# Reading a nanobody interface on a HIT domain protein

An arginine projects from a helix of this HIT domain-containing protein from Actinomycetes, beside a β-strand whose backbone is open to pairing. Together, helix and strand form the site for a nanobody.

Target sequence: MNPGHLLVIPRAHVADVGTDPVVSAAAMTRAAELAADLPAANVITSKGSAATQTVFHLHIHVVPRADGDGLPLPWTPQHNARTRTPMGDQQ

Starting nanobody: QVQLQESGGGTVQPGGSLKLSCSAAPEPGYTLNLMGWFRQAPGQEREFVAGINWRGGSPYYADSVKGRFTISRDNAMNAVYLQMNSVKAEDTAVYYCAAFVFRQDSGVEILDIYWGQGTQVTVSS

Backbone model:
């Protein structure tokens, strides 16, 4: 578990951020307060297996960020390891 | 846990005004996140009326009450108020105070909701 990673979960069962907007708004209010105490953060929630949701109960992640921490996002460069595979010359 | 106590309900004429109050008594370790008002008329589902963030932000209102109702808070008293102006017959309902509360449990921020017993508002000529 990453140090400082924060999680907001409603006790009431809601499957995802779209299920009950009033509950989601309250959960996001707390996530925003948590993020306000951080110099940099991503606030992330996933809906559906295509978005990597594995537990069908609302989770809002507050992820502290630092320069060079390596978290891939949709707009960050993604390097393909096969374009940089070292040539194995041994001699 | 959190105890909620509503007050201020009663009978009011159409076009008149009424002010509802709700105080919260959270136990240590429970922190108010958001408070608001919901209402339920006989034979209808409970509906959102107004809400206010406990530490900032603008209040929010259901479209049916915008411009007529105002929500406010007193953080020192752990209280929220609903000023109901220009009331209509359709505002007749039981009004429930609601508190969204967070606490930490096993490293996770748990958000829960607590309800008051309700206070009756009747708009009649």
């Amino acid at each position: 578990m990453n140090p400082g990673h924060l999680l907001v979960i409603p006790r009431a069962h809601v499957a995802d951020v779209g299920t009950d907007p009033v509950v989601s708004a309250a959960a996001m209010t707390r996530a925003a307060e948590l993020a306000a105490d951080l110099p940099a953060a991503n606030v992330i929630t996933s809906k559906g297996s295509a978005a990597t949701q594995t537990v069908f109960h609302l989770h809002i992640h507050v992820v502290p960020r630092a320069d060079g921490d390596g978290l891939p996002l949709p707009w960050t460069p993604q390097h393909n390891a096969r374009t940089r595979t070292p040539m194995g010359d041994q001699q | 846990q959190v105890q909620l106590q509503e007050s201020g309900g009663g009978t009011v004429q159409p076009g008149g005004s009424l002010k509802l109050s709700c105080s919260a008594a959270p136990e240590p370790g429970y922190t108010l996140n958001l408070m608001g008002w919901f209402r339920q008329a006989p034979g209808q589902e409970r509906e959102f009326v107004a809400g206010i963030n406990w530490r900032g932000g603008s209040p929010y209102y259901a479209d049916s009450v915008k411009g007529r109702f105002t929500i406010s808070r007193d953080n020192a008293m752990n209280a929220v108020y609903l000023q109901m102006n220009s009331v209509k017959a359709e505002d007749t309902a039981v009004y429930y105070c609601a508190a969204f509360v967070f606490r930490q449990d096993s490293g996770v921020e748990i958000l829960d909701i607590y309800w008051g017993q309700g206070t009756q508002v009747t708009v009649s000529s």

Every structure and outcome here is a model's prediction, and none is a laboratory measurement. Numbering runs sequentially along each chain, without an antibody scheme. Mutations always belong to the binder, and each variant is built on and compared with the incumbent, the best design so far.

That arginine is target R30, on the helix running through V22 to L34. The binder's CDR3 loop pairs with target L7 and I9 on the strand and reaches target R11 just beyond it.

## The helix around R30

R55→Y changes a CDR2 arginine that forms a salt bridge with target E33 but sits near the like charge of R30. The variant is a poorer predicted binder, with no reliable pose. Losing the charge pair may matter in this starting design, though the contacts cannot settle that.

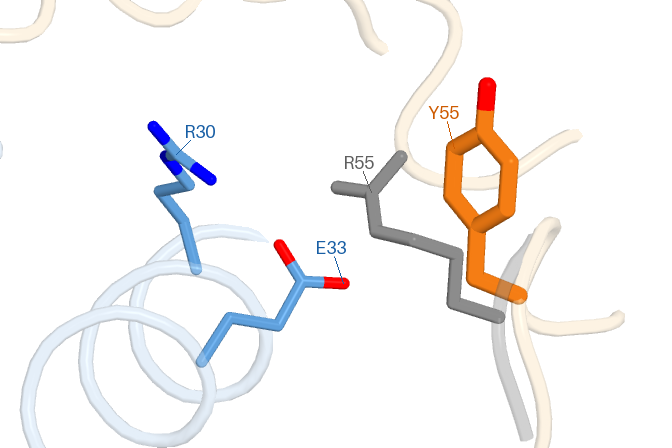
R55→Y beside target R30 and E33, with the old side chain gray, the new one orange and target residues blue. Throughout, dashed lines are the polar contacts of just the one model drawn; only those that persist from model to model count as bonds in the text.

F102→L replaces a CDR3 ring that rests against target R30. This comes out behind in the prediction, and its placement is uncertain. A flat aromatic face probably covers the long arginine side chain better than leucine can.

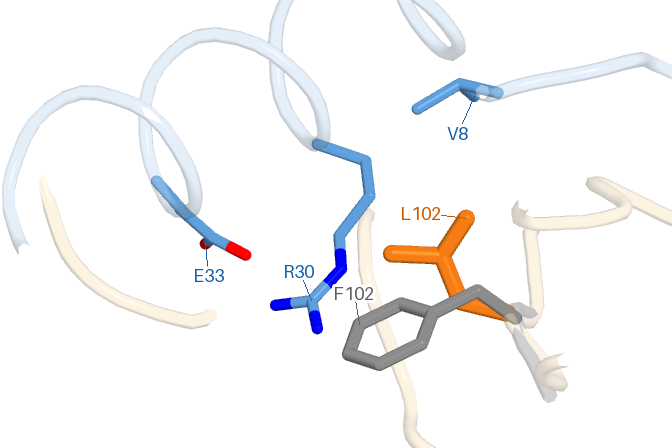
F102→L, laid onto the earlier pose, with target V8, R30 and E33.

N33→V/N53→V/Q104→R spans all three CDRs. Binder N33 grazes the helix, N53 hydrogen-bonds to target T29, and Q104 has no consistent contact. The result is a much better predicted binder and becomes the incumbent. V33 now packs against T29, V53 only brushes it, and R104 reaches target L6, despite nearing R30's charge. Binder F102 spreads onto target V8, A26 and A27, while R55 loses its salt bridge. Better nonpolar packing is a plausible cause, but no single mutation can take the credit.

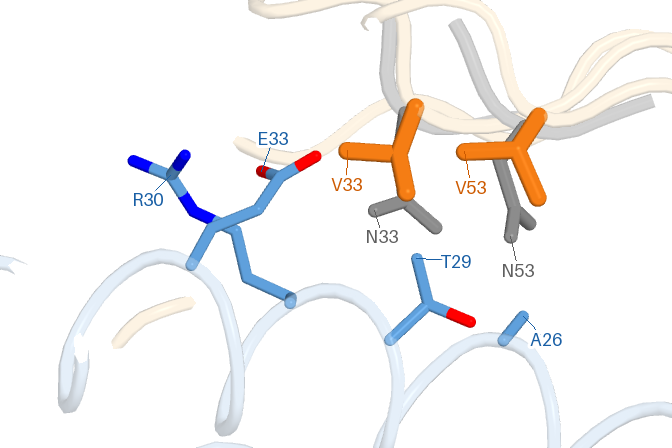
N33→V and N53→V with target A26, T29, R30 and E33.

## The strand edge and R11

L111→Y alters a residue that makes backbone hydrogen bonds with target I9 and R11 and leans on P10. The prediction puts it far behind. Tyrosine keeps those contacts, adds target V23, A26 and A27, and hydrogen-bonds to V23's backbone. However, binder F102 loses A26 and A27, and framework F48 loses target V22. The large ring seems to gain its contacts at other residues' expense.

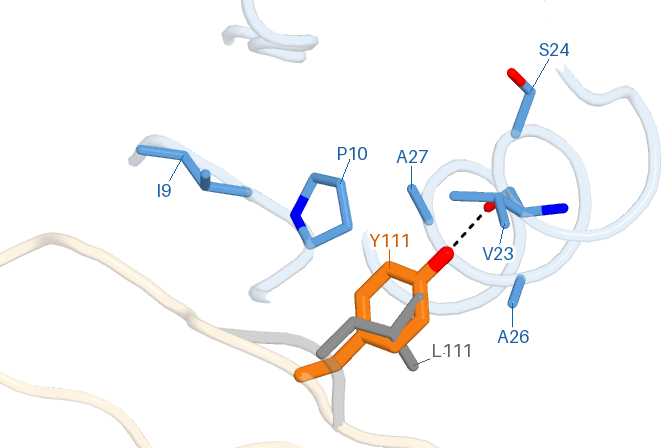
L111→Y among target I9, P10, V23, A26 and A27.

I110→P affects the neighboring residue, which lies against target R11. It is a far poorer predicted binder, and no dependable pose emerges. Proline restricts the backbone and likely distorts the stretch that pairs with the strand.

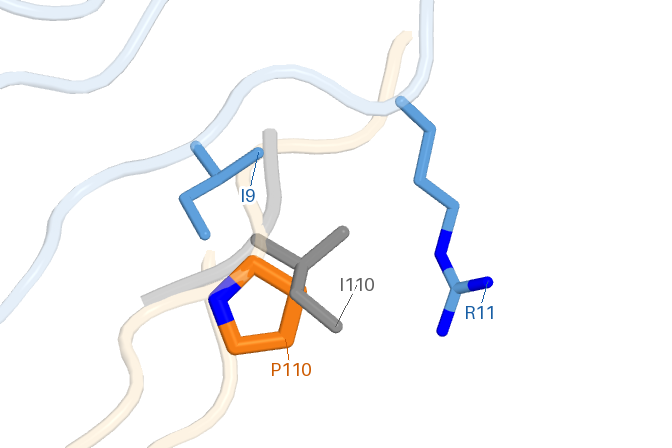
I110→P beside target I9 and R11.

V33→N/L34→R/G107→S changes binder V33, which contacts target T29, binder L34, which has no regular partner, and G107, whose backbone bonds to target L7. This variant falls far behind in the prediction, without a settled pose. Placing polar and charged groups near the helix's nonpolar face may be the cost, though the three mutations are not separated.

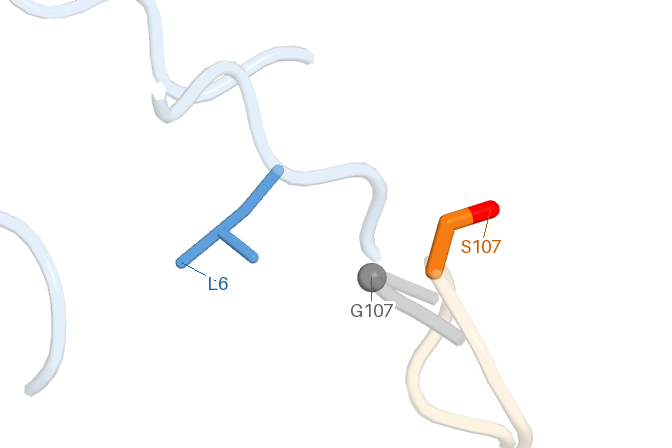
G107→S, laid onto the earlier pose, near target L6.

I110→S again replaces the side chain lying on target R11. A much poorer predicted binder results. Serine still touches R11, but framework F38 loses target V22, while binder L34 and L111 gain A26. Serine probably covers too little of the arginine and favors a strand shape less than isoleucine does.

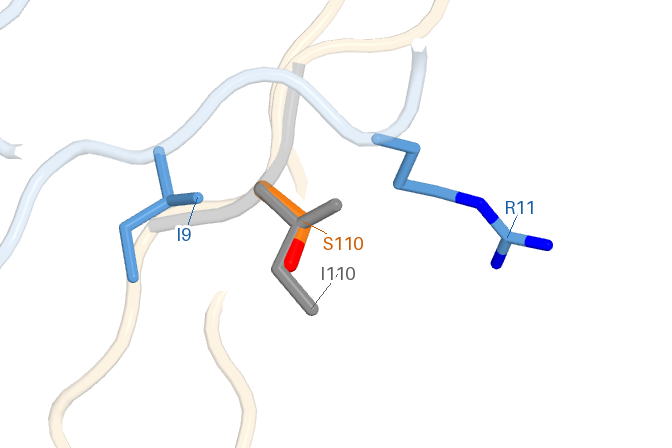
I110→S with target I9 and R11.

I110→T/L111→T/D112→K rewrites three consecutive residues that all contact target R11, D112 through a salt bridge. In the prediction it lands far behind, with no trustworthy placement. Lysine puts a positive charge where an acid met the arginine, a likely penalty alongside the lost nonpolar bulk.

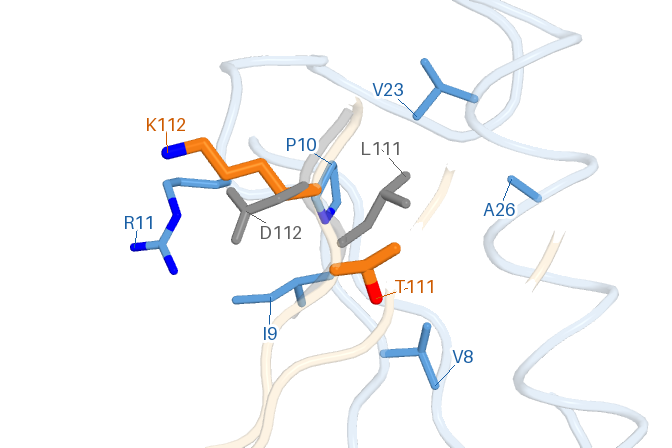
L111→T and D112→K, laid onto the earlier pose, near target I9, P10, R11 and V23.

## CDR3 across helix and strand

F100→M/R104→A/D112→L removes a ring on target V22 and A26, an arginine on target L6, and the acid paired with R11. This is a far poorer predicted binder whose pose is unresolved. Three separate supports change at once, so any of them could be responsible.

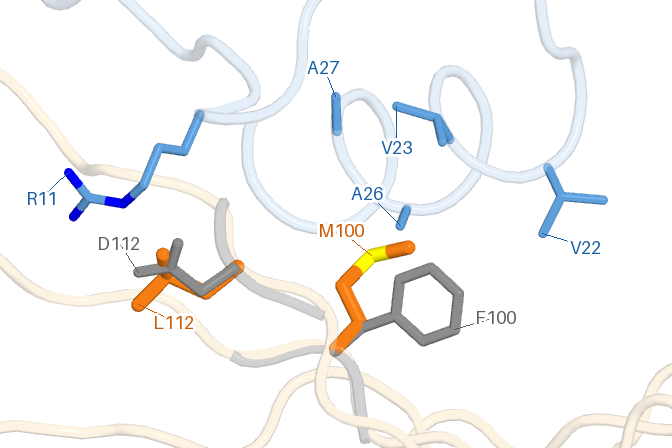
F100→M and D112→L, laid onto the earlier pose, with target R11, V22 and A26.

Next comes V53→L/E109→L/D112→I. Binder V53 skims target T29, and D112 pairs with R11. E109 makes backbone bonds to target L7 and I9, touches target V8 and L34, and forms a salt bridge with R30. The variant comes out well behind in the prediction and cannot be placed with confidence. Removing both acids may leave too little to offset the two target arginines.

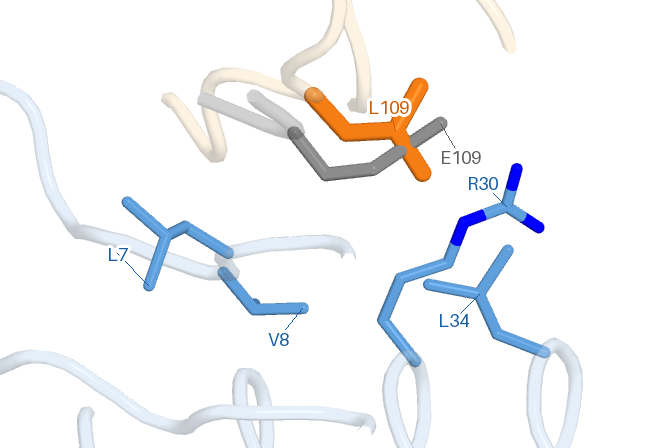
E109→L, laid onto the earlier pose, with target L7, V8, R30 and L34.

G107→P/E109→P/D112→Q changes two residues that pair with the target strand, plus the partner of R11. It too is a much poorer predicted binder, lacking a reliable pose. Proline has no backbone NH to donate, so two prolines here probably break the pairing.

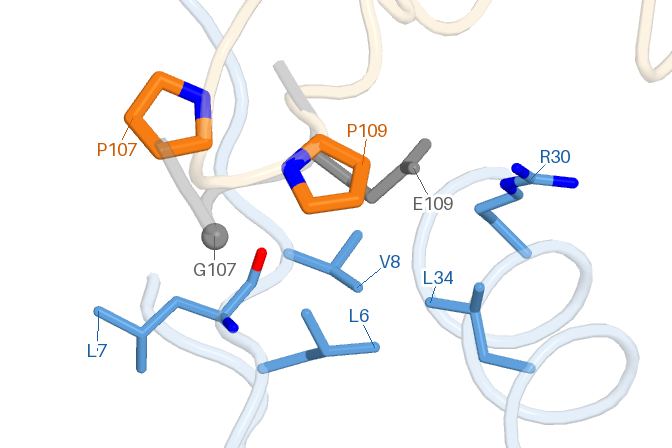
G107→P and E109→P, laid onto the earlier pose, along target L6, L7 and V8.

In T31→M/F102→D/E109→S/I110→M, binder T31 grazes target R30, F102 covers V8, A26, A27 and R30, E109 bridges to R30, and I110 lies on R11. The prediction places this variant behind. M31 packs against R30, D102 takes over the salt bridge, S109 keeps the backbone bonds, and M110 adds target I9. Yet position 102 loses V8, A26 and A27, suggesting that a charge pair is a poor substitute for the ring.

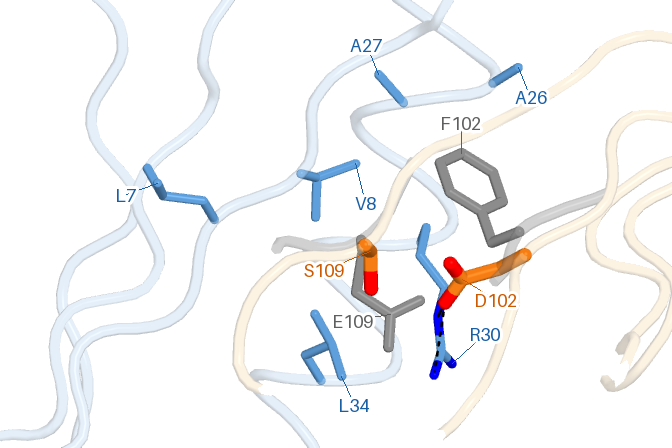
E109→S and F102→D among target V8, A26, A27 and R30.

## Side chains along the paired backbone

L111→Q replaces the leucine that rests on target P10 and pairs with I9 and R11. It is a better predicted binder and takes over as incumbent. Glutamine keeps those contacts and adds a hydrogen bond to the backbone of target A27; binder R55 and F100 also gain packing. A slender, flexible side chain with a polar tip seems able to reach the helix without displacing F102.

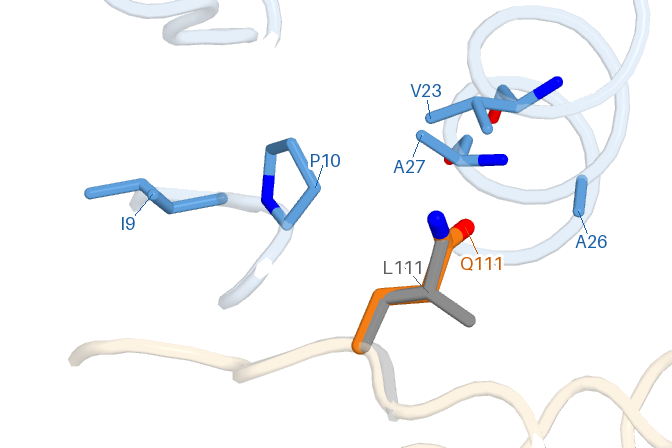
L111→Q with target I9, P10, V23, A26 and A27.

E109→V removes the acid that bridges to target R30 and touches target V8 and L34. The prediction is about level, so the incumbent stays. Valine retains the backbone bonds and that packing, while Q111's hydrogen bond moves to target V23. The salt bridge appears dispensable here, at least when a strand-favoring side chain preserves the rest.

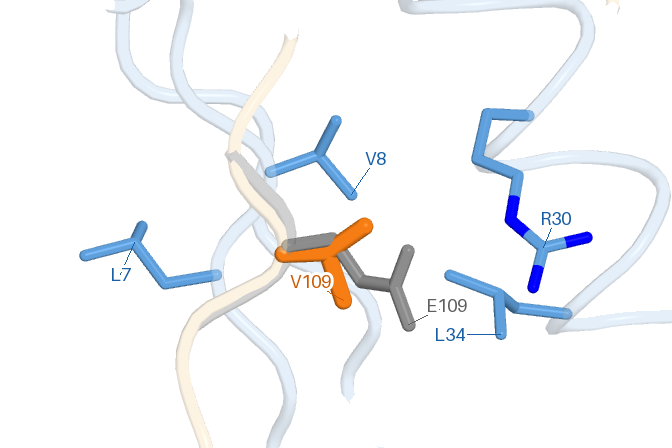
E109→V with target L7, V8, R30 and L34.

L34→V/D105→E/G107→S/I110→Y changes binder L34 and D105, neither in regular contact, G107, paired with target L7, and I110, on R11. This comes out ahead in the prediction and is the new incumbent. V34 packs against target A26, the longer E105 forms a salt bridge with R11, S107 keeps its backbone bond, and Y110 covers both I9 and R11. Binder F100 loses V22 and V23, and R55 loses E33. Fuller engagement of R11 may explain the gain, though no mutation is isolated.

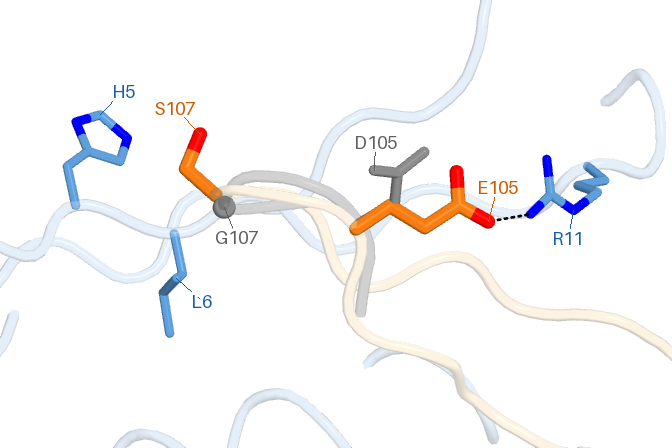
G107→S and D105→E near target H5, L6 and R11.

## Packing on both sides of the site

T31→G/V53→A/F100→P/E109→S shrinks four side chains, which touch target R30, T29, A26 and R30 again, respectively. The variant is a far poorer predicted binder. G31 and A53 lose contact, although P100 still meets A26 and S109 hydrogen-bonds to R30. Contacts from binder R104 to L6, Y110 to I9 and Q111 to A27 also disappear. Thinner packing probably loosens the whole interface.

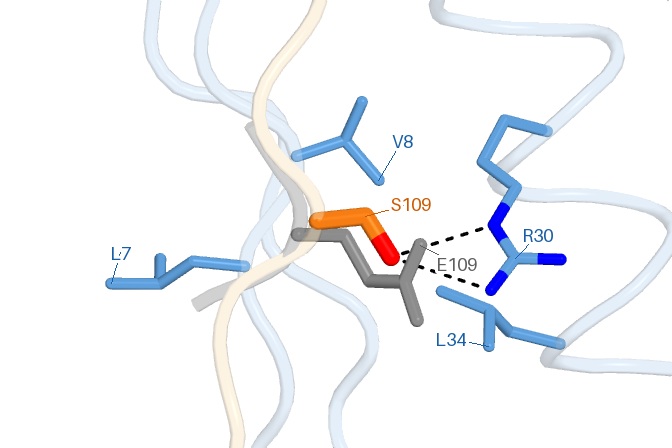
E109→S with target L7, V8, R30 and L34.

V53→L/R104→L/E109→K/Y110→L replaces residues on target T29, L6, R30 and the I9/R11 pair, respectively. It trails far behind in the prediction, with no dependable pose. Since valine is tolerated at 109, repulsion between lysine and R30 is a likelier culprit than the lost salt bridge, though the other mutations may contribute.

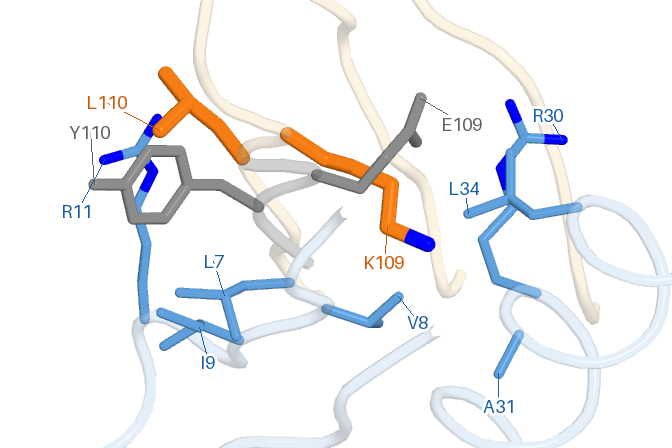
E109→K and Y110→L, laid onto the earlier pose, with target I9, R11 and R30.

V34→L/F100→Y/S106→G/Q111→F changes two residues on target A26, the contact-free S106, and the glutamine bonded to A27's backbone. This is a poorer predicted binder. Binder L34 adds target T29, Y100 adds V22, and F111 packs widely across strand and helix. But the A27 hydrogen bond goes, F102 loses A26, E109 loses V8, and D112 loses its salt bridge. As with tyrosine, a ring at 111 may crowd its neighbors.

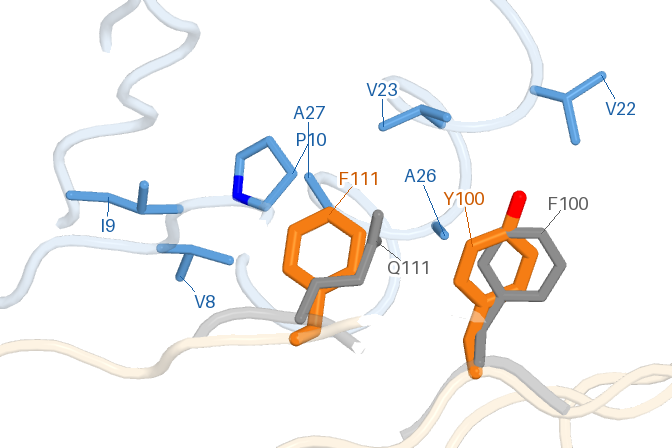
Q111→F and F100→Y among target V8, P10, V22, A26 and A27.

## The whole interface

The best design carries N33→V/N53→V/Q104→R, L111→Q and L34→V/D105→E/G107→S/I110→Y. It is a far better predicted binder than the start, and its interface is modelled with confidence.

Final nanobody: QVQLQESGGGTVQPGGSLKLSCSAAPEPGYTLVVMGWFRQAPGQEREFVAGIVWRGGSPYYADSVKGRFTISRDNAMNAVYLQMNSVKAEDTAVYYCAAFVFRRESSVEYQDIYWGQGTQVTVSS

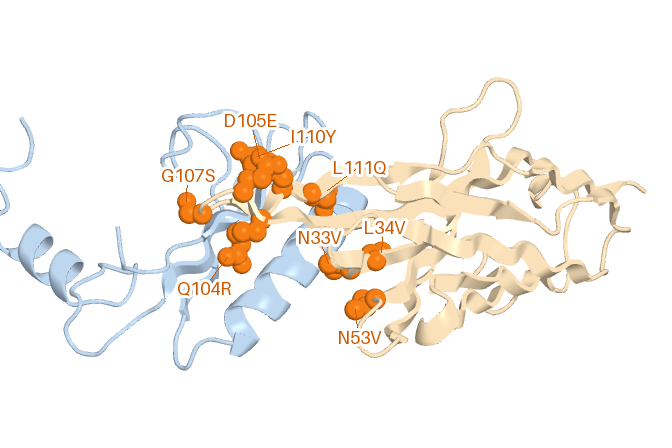
The final complex, with the target pale blue, the binder pale orange and side chains that differ from the start as orange spheres.

The predictions favor a CDR3 whose positions 107, 109 and 111 pair with the backbone of target L7, I9 and R11. Along that stretch, they favor a large hydrophobic or aromatic residue at 110, glutamine at 111, and glutamate or valine at 109. Acids at 105 and 112 meet target R11 in the best design, though neither is tested alone.

On the helix, the predictions favor phenylalanine at 102, covering target V8, A26, A27 and R30. Valines at binder 33, 34 and 53 and the ring at 100 pack against target A26 and T29, while framework F38 and F48 cover V22; the evidence for those valines comes from grouped mutations.

They disfavor proline in the paired stretch, serine at 110, rings at 111 and, less certainly, lysine at 109 or 112. Extra contacts do not seem to pay when they displace the packing already there.